Side-chain changes in a nanobody against a hemerythrin-like protein

The target is a hemerythrin-like domain-containing protein from Pseudomonadota: MTPIRDYMSGDHRRCDDLFAAVEQSLAQPDPALPAQLFADFCQATLAHFQAEEETLFPAFEQATGIRMGPTQMMRLEHVQMRSLMDEARQALAAGDQDDYLGAAETLLILMQQHNLKEENVLYPMCDEHLAGHAGELLPLLQKTTGSAQS

The starting nanobody, numbered sequentially rather than by an antibody scheme, is: QLQLVETGGGLVKPGGSLRLSCVVSGFNVSMAPFAWVRQAPGKELEWVSTILDIFPFSYYEDSVRGRFTISTDNAKNTLYLQMSSLKPEDTAVYYCARQRGFGSRSPEYFDPWGQGTQVTVSS

Structure prediction before any mutation:
């Protein structure tokens, strides 16, 4: 039973769907639409990062005793992804399509690699080490990620 | 049917080097923690090093840090332990194993195991 993996991977799918909506909007003539949809994607993604950084990763680090391992590497990738999201947002606001496409392509590749590490390895290890705490952790994760849906 | 087969052990002089190999079958070596564990004559099993290849992340028992390097070759689905600056205290049977409890060093968290390869460091 892998409730942490199932929930957090599902939240990755939510973020993926929002990014796909941005990509679809680029074929349409309204230049404001990609910027709005990208803001929605960022809000969802930042809420996902917050749930991990404030709740899930600290719990895993406490349970395993390892703070400078896989969770710290994920935090560093979050910094990189935040920077790319900021670059992409600014490019859309400036109407700079080449800069947006460059930042968005890099972000997508990093996101896919990041999510693969979490879904296949880190989240299962969280379920293994935090099995007795899932009843406490899942509502907090759901609350934090759900705050971005309104 | 995860299977692990170690090779590369032997006799080496103090200060020498040796590389151990562990061919992994039935599972992708990058998708779980894999470890080297050793047993010196008359001693209990001692965890040596673990790798989470996909991150990548690896960590070491204090006495081997800086002298041993754990790595993988994904194309060959093989785990390695490069040992250098070998000491007589490194004499042991070395096993590779899948680690089921990240951060744990107790033997019950390693399953399955290889059959082991003997490393002897002697003048």
């Amino acid at each position: 039973m892998t409730p942490i993996r199932d929930y957090m991977s599902g939240d990755h799918r939510r973020c993926d769907d929002l990014f796909a909506a941005v990509e679809q909007s680029l074929a349409q003539p309204d230049p404001a639409l990609p910027a709005q949809l990208f803001a929605d994607f960022c809000q969802a993604t930042l809420a996902h990062f917050q749930a991990e950084e404030e709740t899930l990763f600290p719990a895993f680090e406490q349970a395993t005793g390892i703070r400078m391992g896989p969770t710290q590497m994920m935090r560093l990738e979050h910094v990189q992804m935040r920077s790319l999201m900021d670059e992409a947002r600014q490019a859309l606001a400036a109407g700079d399509q080449d800069d947006y496409l460059g930042a968005a392509e890099t972000l997508l590749i990093l996101m896919q690699q990041h999510n693969l590490k979490e879904e296949n390895v880190l989240y299962p290890m969280c379920d293994e080490h935090l099995a007795g705490h899932a009843g406490e952790l899942l509502p907090l994760l759901q609350k934090t990620t759900g705050s971005a849906q309104s | 049917q995860l299977q692990l087969v170690e090779t590369g052990g032997g006799l080496v002089k103090p200060g020498g080097s040796l590389r151990l190999s562990c061919v992994v079958s039935g599972f992708n070596v990058s998708m779980a923690p894999f470890a080297w564990v050793r047993q010196a004559p008359g001693k209990e099993l001692e965890w040596v090093s673990t790798i989470l290849d996909i991150f990548p992340f690896s960590y070491y028992e204090d006495s081997v840090r800086g002298r041993f390097t754990i790595s993988t070759d994904n194309a060959k689905n093989t785990l390695y332990l490069q040992m250098s600056s070998l000491k007589p205290e490194d004499t042991a049977v070395y096993y590779c194993a899948r680690q089921r409890g990240f951060g744990s060093r107790s033997p019950e968290y390693f399953d399955p195991w290889g059959q082991g390869t003997q490393v002897t460091v002697s003048s």

All structures here, and every verdict on whether a change helps binding, hurts it or leaves it alone, are computed rather than measured.

The first mutant combines Met31Ala in CDR1 with Ile54Leu in CDR2. Met31 rests on the target's Asn120, and Ile54 on its Lys117 and Val121. The predicted effect on binding is strongly detrimental, so the starting design remains the running best. No reliable bound structure emerges. Alanine probably cannot reach the helix that methionine touches, though this mutant cannot separate the two changes.

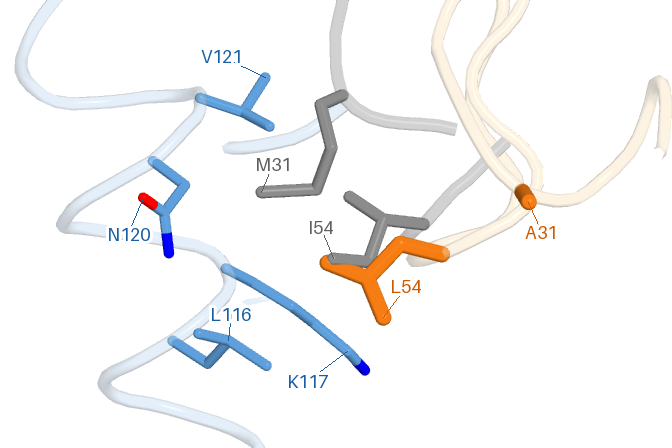
Met31Ala and Ile54Leu beside target Leu116, Lys117, Asn120 and Val121, with old side chains gray, new ones orange and target residues blue. Dashes in these pictures mark polar contacts in a single prediction; the description keeps to bonds found in a majority of the models.

Gly103Leu adds a side chain in CDR3, where glycine grazes the target's Thr64 and Ile66. Relative to the running best, it weakens the modelled association. The binder's placement becomes uncertain; perhaps leucine lacks room, or the loop needs glycine's flexibility.

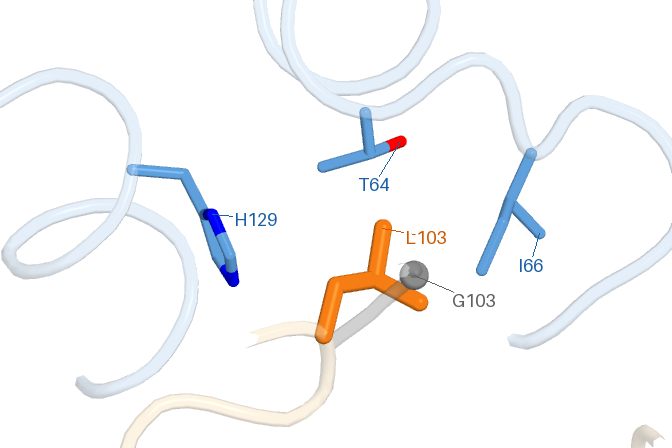
Gly103Leu near target Thr64, Ile66 and His129.

Phe102Gly removes a CDR3 ring that lies against the target's Phe60, Thr64, Ile66, Pro70, Met125 and His129, at a position whose backbone also hydrogen-bonds to that histidine. The predicted grip neither tightens nor loosens appreciably, and the change is not kept. Gly102 makes only glancing contacts, but the binder's Gly101 and Gly103 gain backbone hydrogen bonds to target His129, which may offset the lost packing.

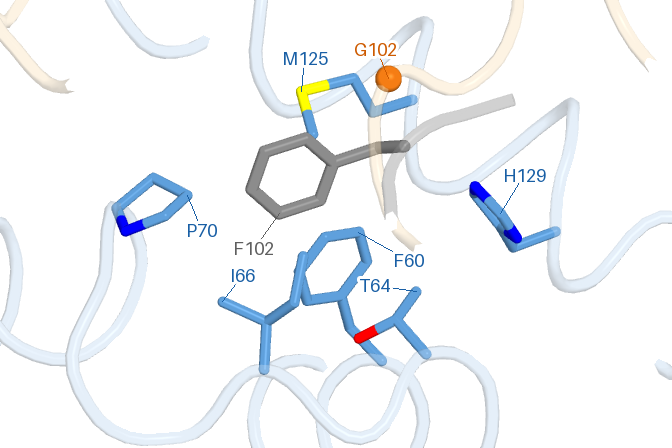
Phe102Gly among target Phe60, Thr64, Ile66, Pro70, Met125 and His129.

Phe55Pro and Phe57His replace two CDR2 aromatics. Phe55 contacts the target's Pro70, Met73, Met74, Lys117 and Val121, with a backbone hydrogen bond to that lysine, while Phe57 covers the target's Ile66, Gly69 and Pro70. Together the changes make the computed interaction much weaker than the running best's. There is no trustworthy complex to inspect, but losing both phenyl rings plausibly strips away much of the loop's hydrophobic contact.

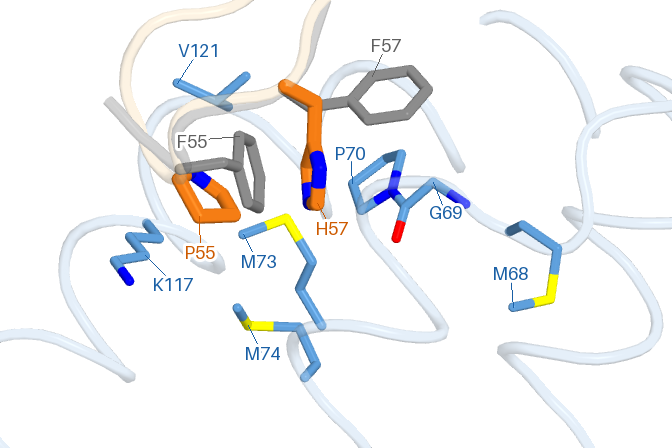
Phe55Pro and Phe57His, overlaid on the earlier pose, near target Gly69, Pro70, Met73, Met74, Lys117 and Val121.

Phe55Tyr adds a hydroxyl to the ring in that methionine-rich patch, and Arg100Ser shortens a CDR3 residue that brushes target Glu128. With both included, the binder is expected to fall far short of the running best. It finds no well-defined position. Burying a hydroxyl among nonpolar groups could be costly, although the serine may contribute too.

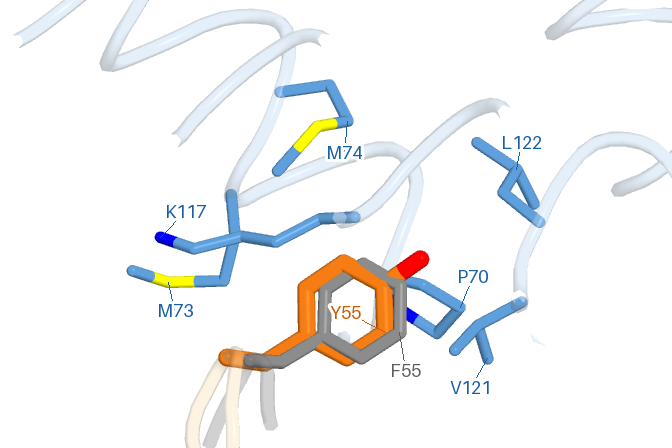
Phe55Tyr among target Pro70, Met73, Met74, Lys117, Val121 and Leu122.

Arg100Tyr alone replaces the arginine at the edge of target Glu128. Its computed effect on binding is detrimental compared with the running best. Tyrosine does lie against the glutamate, but that contact presumably fails to replace a positive charge near the carboxylate.

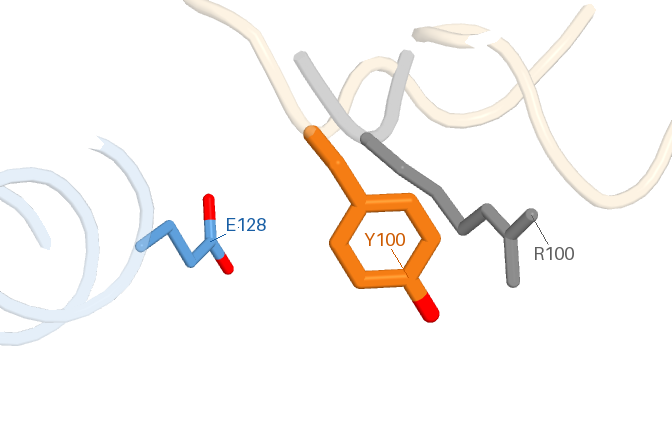
Arg100Tyr beside target Glu128.

Ile54Leu returns, now with Gly101Asn. The isoleucine sits on the target's Lys117 and Val121, and the glycine skims its Glu128 and His129. Relative to the running best, the pair leaves the predicted association essentially unaltered and is not carried forward. Leu54 trades target Val121 for Leu116, while Asn101 settles against target His129. Both changes could be neutral, or a loss and a gain could cancel.

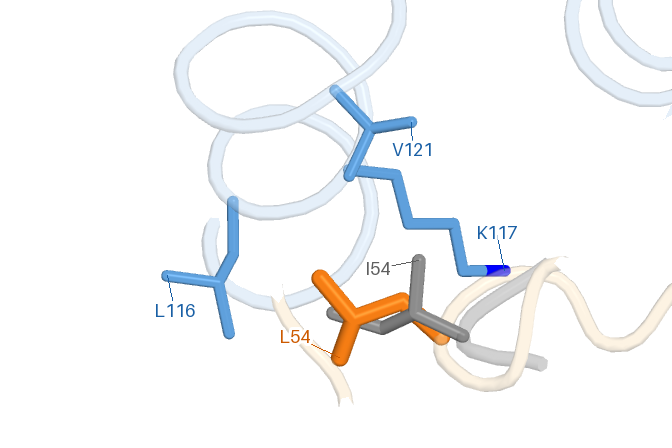
Ile54Leu with target Leu116, Lys117 and Val121.

Phe102Ser puts a small polar residue where the ring meets the target's Phe60, Ile66, Pro70 and Met125. The modelled grip loosens sharply compared with the running best, and no dependable structure results. Because glycine is tolerated here, losing the ring cannot be the whole explanation. Serine may be unable to support the backbone arrangement that seems to compensate in the glycine mutant.

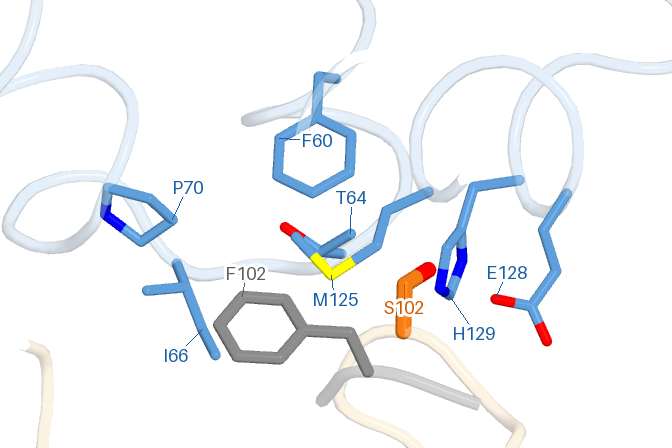
Phe102Ser, overlaid on the earlier pose, near target Phe60, Ile66, Pro70, Met125 and His129.

Ile54Asp introduces a carboxylate where isoleucine leans on target Lys117 and Val121. Relative to the running best, it makes the predicted interaction far weaker. Its contacts cannot be assigned with confidence. Despite the lysine's charge, this spot probably acts as a greasy surface, where shedding water from aspartate is expensive.

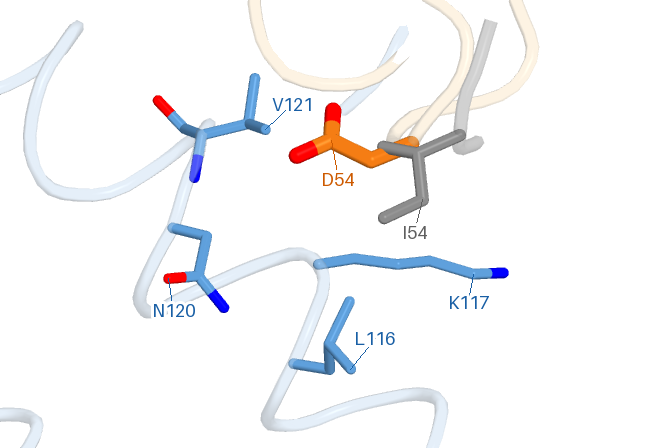
Ile54Asp, superposed on the earlier pose, beside target Leu116, Lys117, Asn120 and Val121.

Leu52Trp enlarges a CDR2 residue nestled against target Pro70, Val121 and Met125. As long as it is included, the binder is expected to underperform the running best by a wide margin. No convincing binding mode appears, and the indole is likely too large for the space leucine fills.

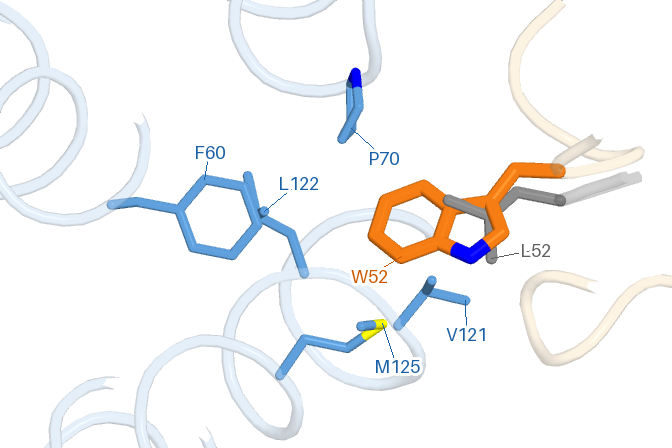
Leu52Trp among target Phe60, Pro70, Val121, Leu122 and Met125.

Pro56Asp alters a CDR2 residue that only just reaches target Met73. The predicted effect on binding is favorable, and this mutant becomes the running best. Asp56 touches that methionine just as lightly, while the binder's Leu52 loses its packing with target Pro70, and Phe55 its hydrogen bond to target Lys117. These contacts do not explain the gain; freeing the loop from proline's constraint is one possibility.

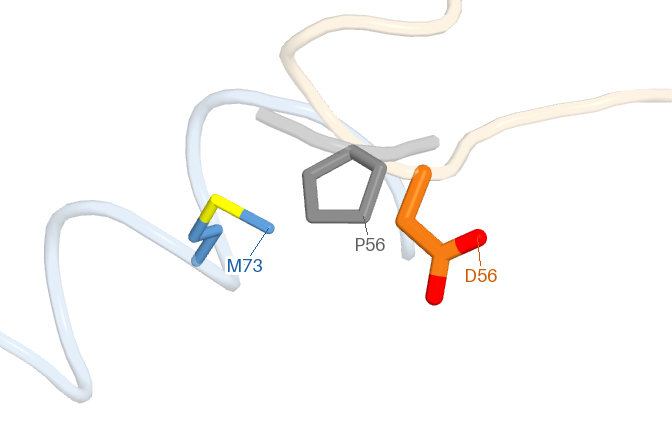
Pro56Asp next to target Met73.

With Asp56 in place, Ile54Leu is tried alone, moving the branch point of the side chain on target Lys117 and Val121. Relative to the running best, it weakens the computed association. Leucine again exchanges target Val121 for Leu116, and the binder's Phe55 and Phe57 lose contacts they have acquired with target Leu122 and Met68, respectively. Isoleucine's shape seems to seat the whole loop better.

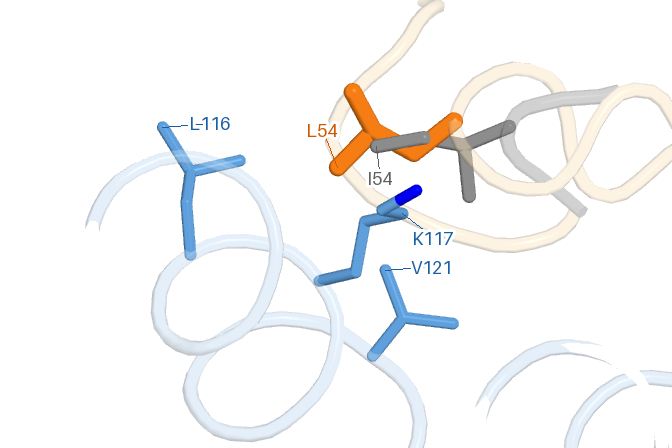
Ile54Leu against target Leu116, Lys117 and Val121.

Gly101Arg adds a long side chain where glycine faintly contacts target His129. The predicted grip tightens, and Arg101 joins Asp56 in the running best. The arginine now lies against the histidine. That packing may outweigh the losses elsewhere: binder Phe57 leaves target Pro70, and binder Arg100 gives up the packing and salt bridge it had formed with target Glu128.

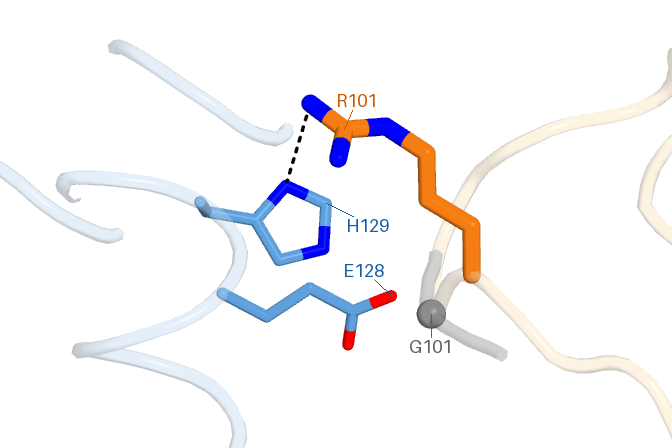
Gly101Arg beside target Glu128 and His129.

Leu52Val comes with Phe102Asn. At this stage Leu52 rests on target Met125, and Phe102 on target Phe60, Ile66, Pro70 and Met125. The pair makes the modelled interaction much weaker than the running best's. Val52 still reaches the methionine, whereas Asn102 keeps the backbone bond to target His129 and swaps the ring's packing for a hydrogen bond to the backbone of target Thr64. Binder Arg101 also shifts from target His129 to Glu128. Uncovering the hydrophobic patch is a plausible cost, though valine's share is unknown.

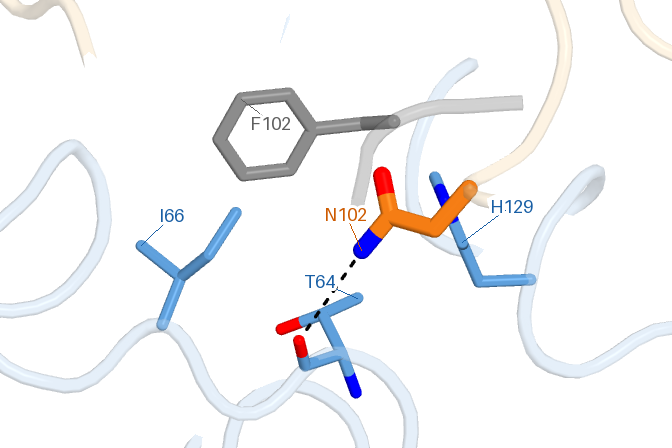
Phe102Asn, with the old binder overlaid on the new pose, near target Thr64, Ile66 and His129.

Phe55Trp expands the ring surrounded by target Pro70, Met73, Met74, Lys117, Val121 and Leu122, while Arg100His replaces the arginine grazing target Glu128. With these included, the binder is expected to trail far behind the running best. Its position is unresolved. Every replacement of Phe55 has fared badly, suggesting a close fit, but each has come with a second change.

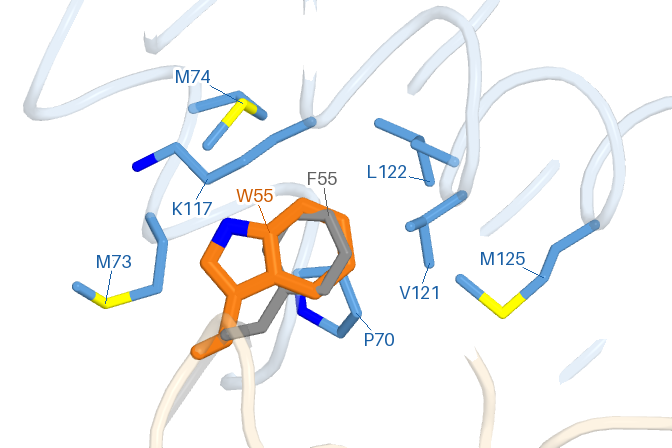
Phe55Trp among target Pro70, Met73, Met74, Lys117, Val121, Leu122 and Met125.

Phe57His, now on its own, changes the ring lying along the target loop at Ile66, Met68 and Gly69. Against the running best, its predicted effect is detrimental. His57 hydrogen-bonds to the backbone of target Met68 and stays on Gly69, but no longer covers Ile66. The polar bond apparently does not repay the lost nonpolar contact.

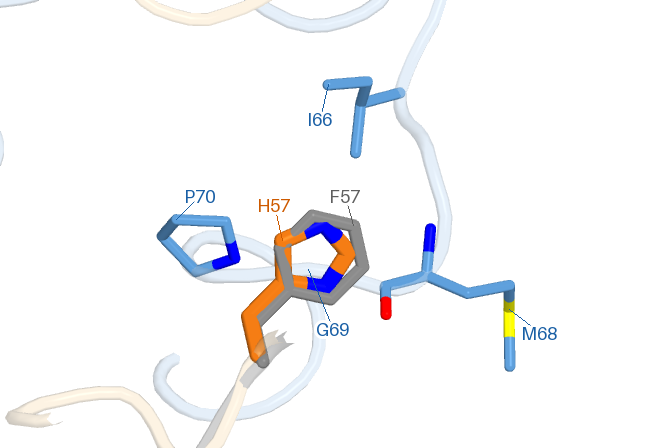
Phe57His along target Ile66, Met68, Gly69 and Pro70.

Phe57Asn and Phe102Tyr alter both rings flanking target Ile66, the first also touching the target's Met68 and Gly69, the second its Phe60, Pro70 and Met125. Relative to the running best, they weaken the modelled association. Tyr102 preserves phenylalanine's contacts, while Asn57 makes the same trade as histidine did. That points to position 57, without clearing the tyrosine.

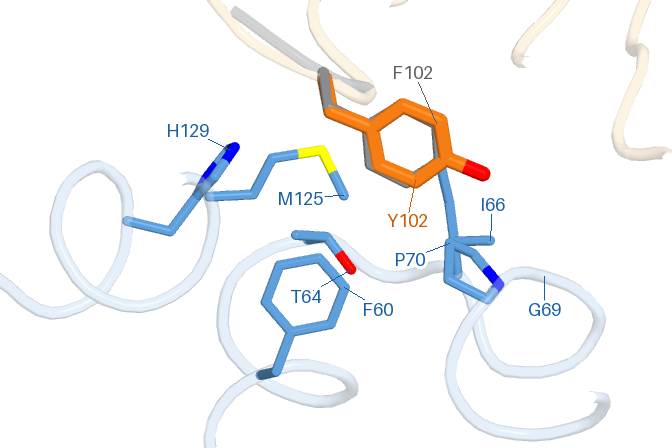
Phe102Tyr among target Phe60, Thr64, Ile66, Pro70, Met125 and His129.

Gln99Asp and Arg101His both fall in CDR3, where Gln99 has no persistent target contact and Arg101 leans on target His129. The computed grip tightens, making this mutant the running best. Asp99 also lacks steady contact, and His101 merely brushes the target histidine, so the contacts offer no explanation. Loop shape or the more negative charge might matter, and neither change can be credited alone.

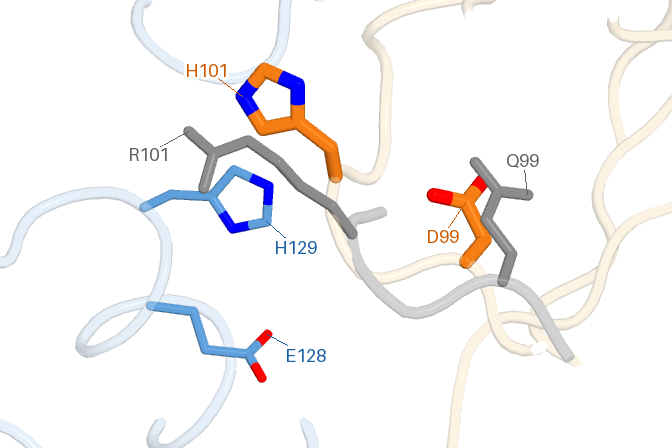
Gln99Asp and Arg101His near target Glu128 and His129.

The best design overall, predicted to bind far better than the start, carries Pro56Asp, Gln99Asp and Gly101His: QLQLVETGGGLVKPGGSLRLSCVVSGFNVSMAPFAWVRQAPGKELEWVSTILDIFDFSYYEDSVRGRFTISTDNAKNTLYLQMSSLKPEDTAVYYCARDRHFGSRSPEYFDPWGQGTQVTVSS

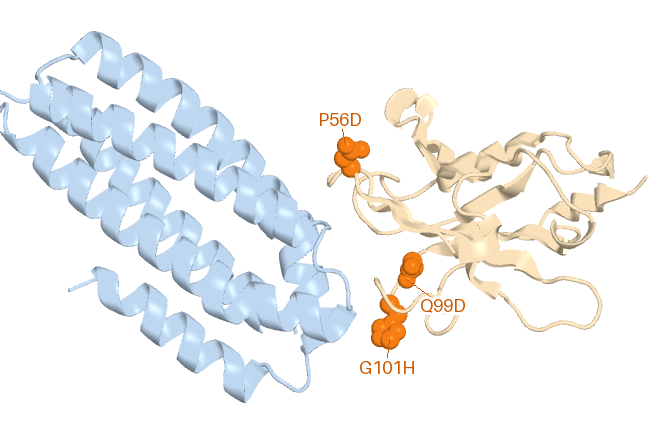
The final complex, with the target pale blue, the binder pale orange and the side chains of Pro56Asp, Gln99Asp and Gly101His as orange spheres.

The predictions favor a binder that covers the target's nonpolar surface around Ile66, Pro70, Met73, Val121 and Met125 with closely fitting hydrophobic side chains. CDR2 supplies most of them: leucine at 52, isoleucine at 54 and phenylalanines at 55 and 57, supported by Met31 and Pro33 in CDR1. In CDR3, Phe102 adds packing and a backbone hydrogen bond to target His129, although glycine can stand in for it. Arginine at 100 and glycine at 103 are best retained.

The predictions disfavor much more bulk at binder positions 52 and 103, a negative charge at 54, and small polar replacements at 57 or 102, even when these add a hydrogen bond. The predicted gains come from the rim of the interface, with aspartate at 56 and the pairing of Asp99 with His101, while the hydrophobic residues at its center stay as they are.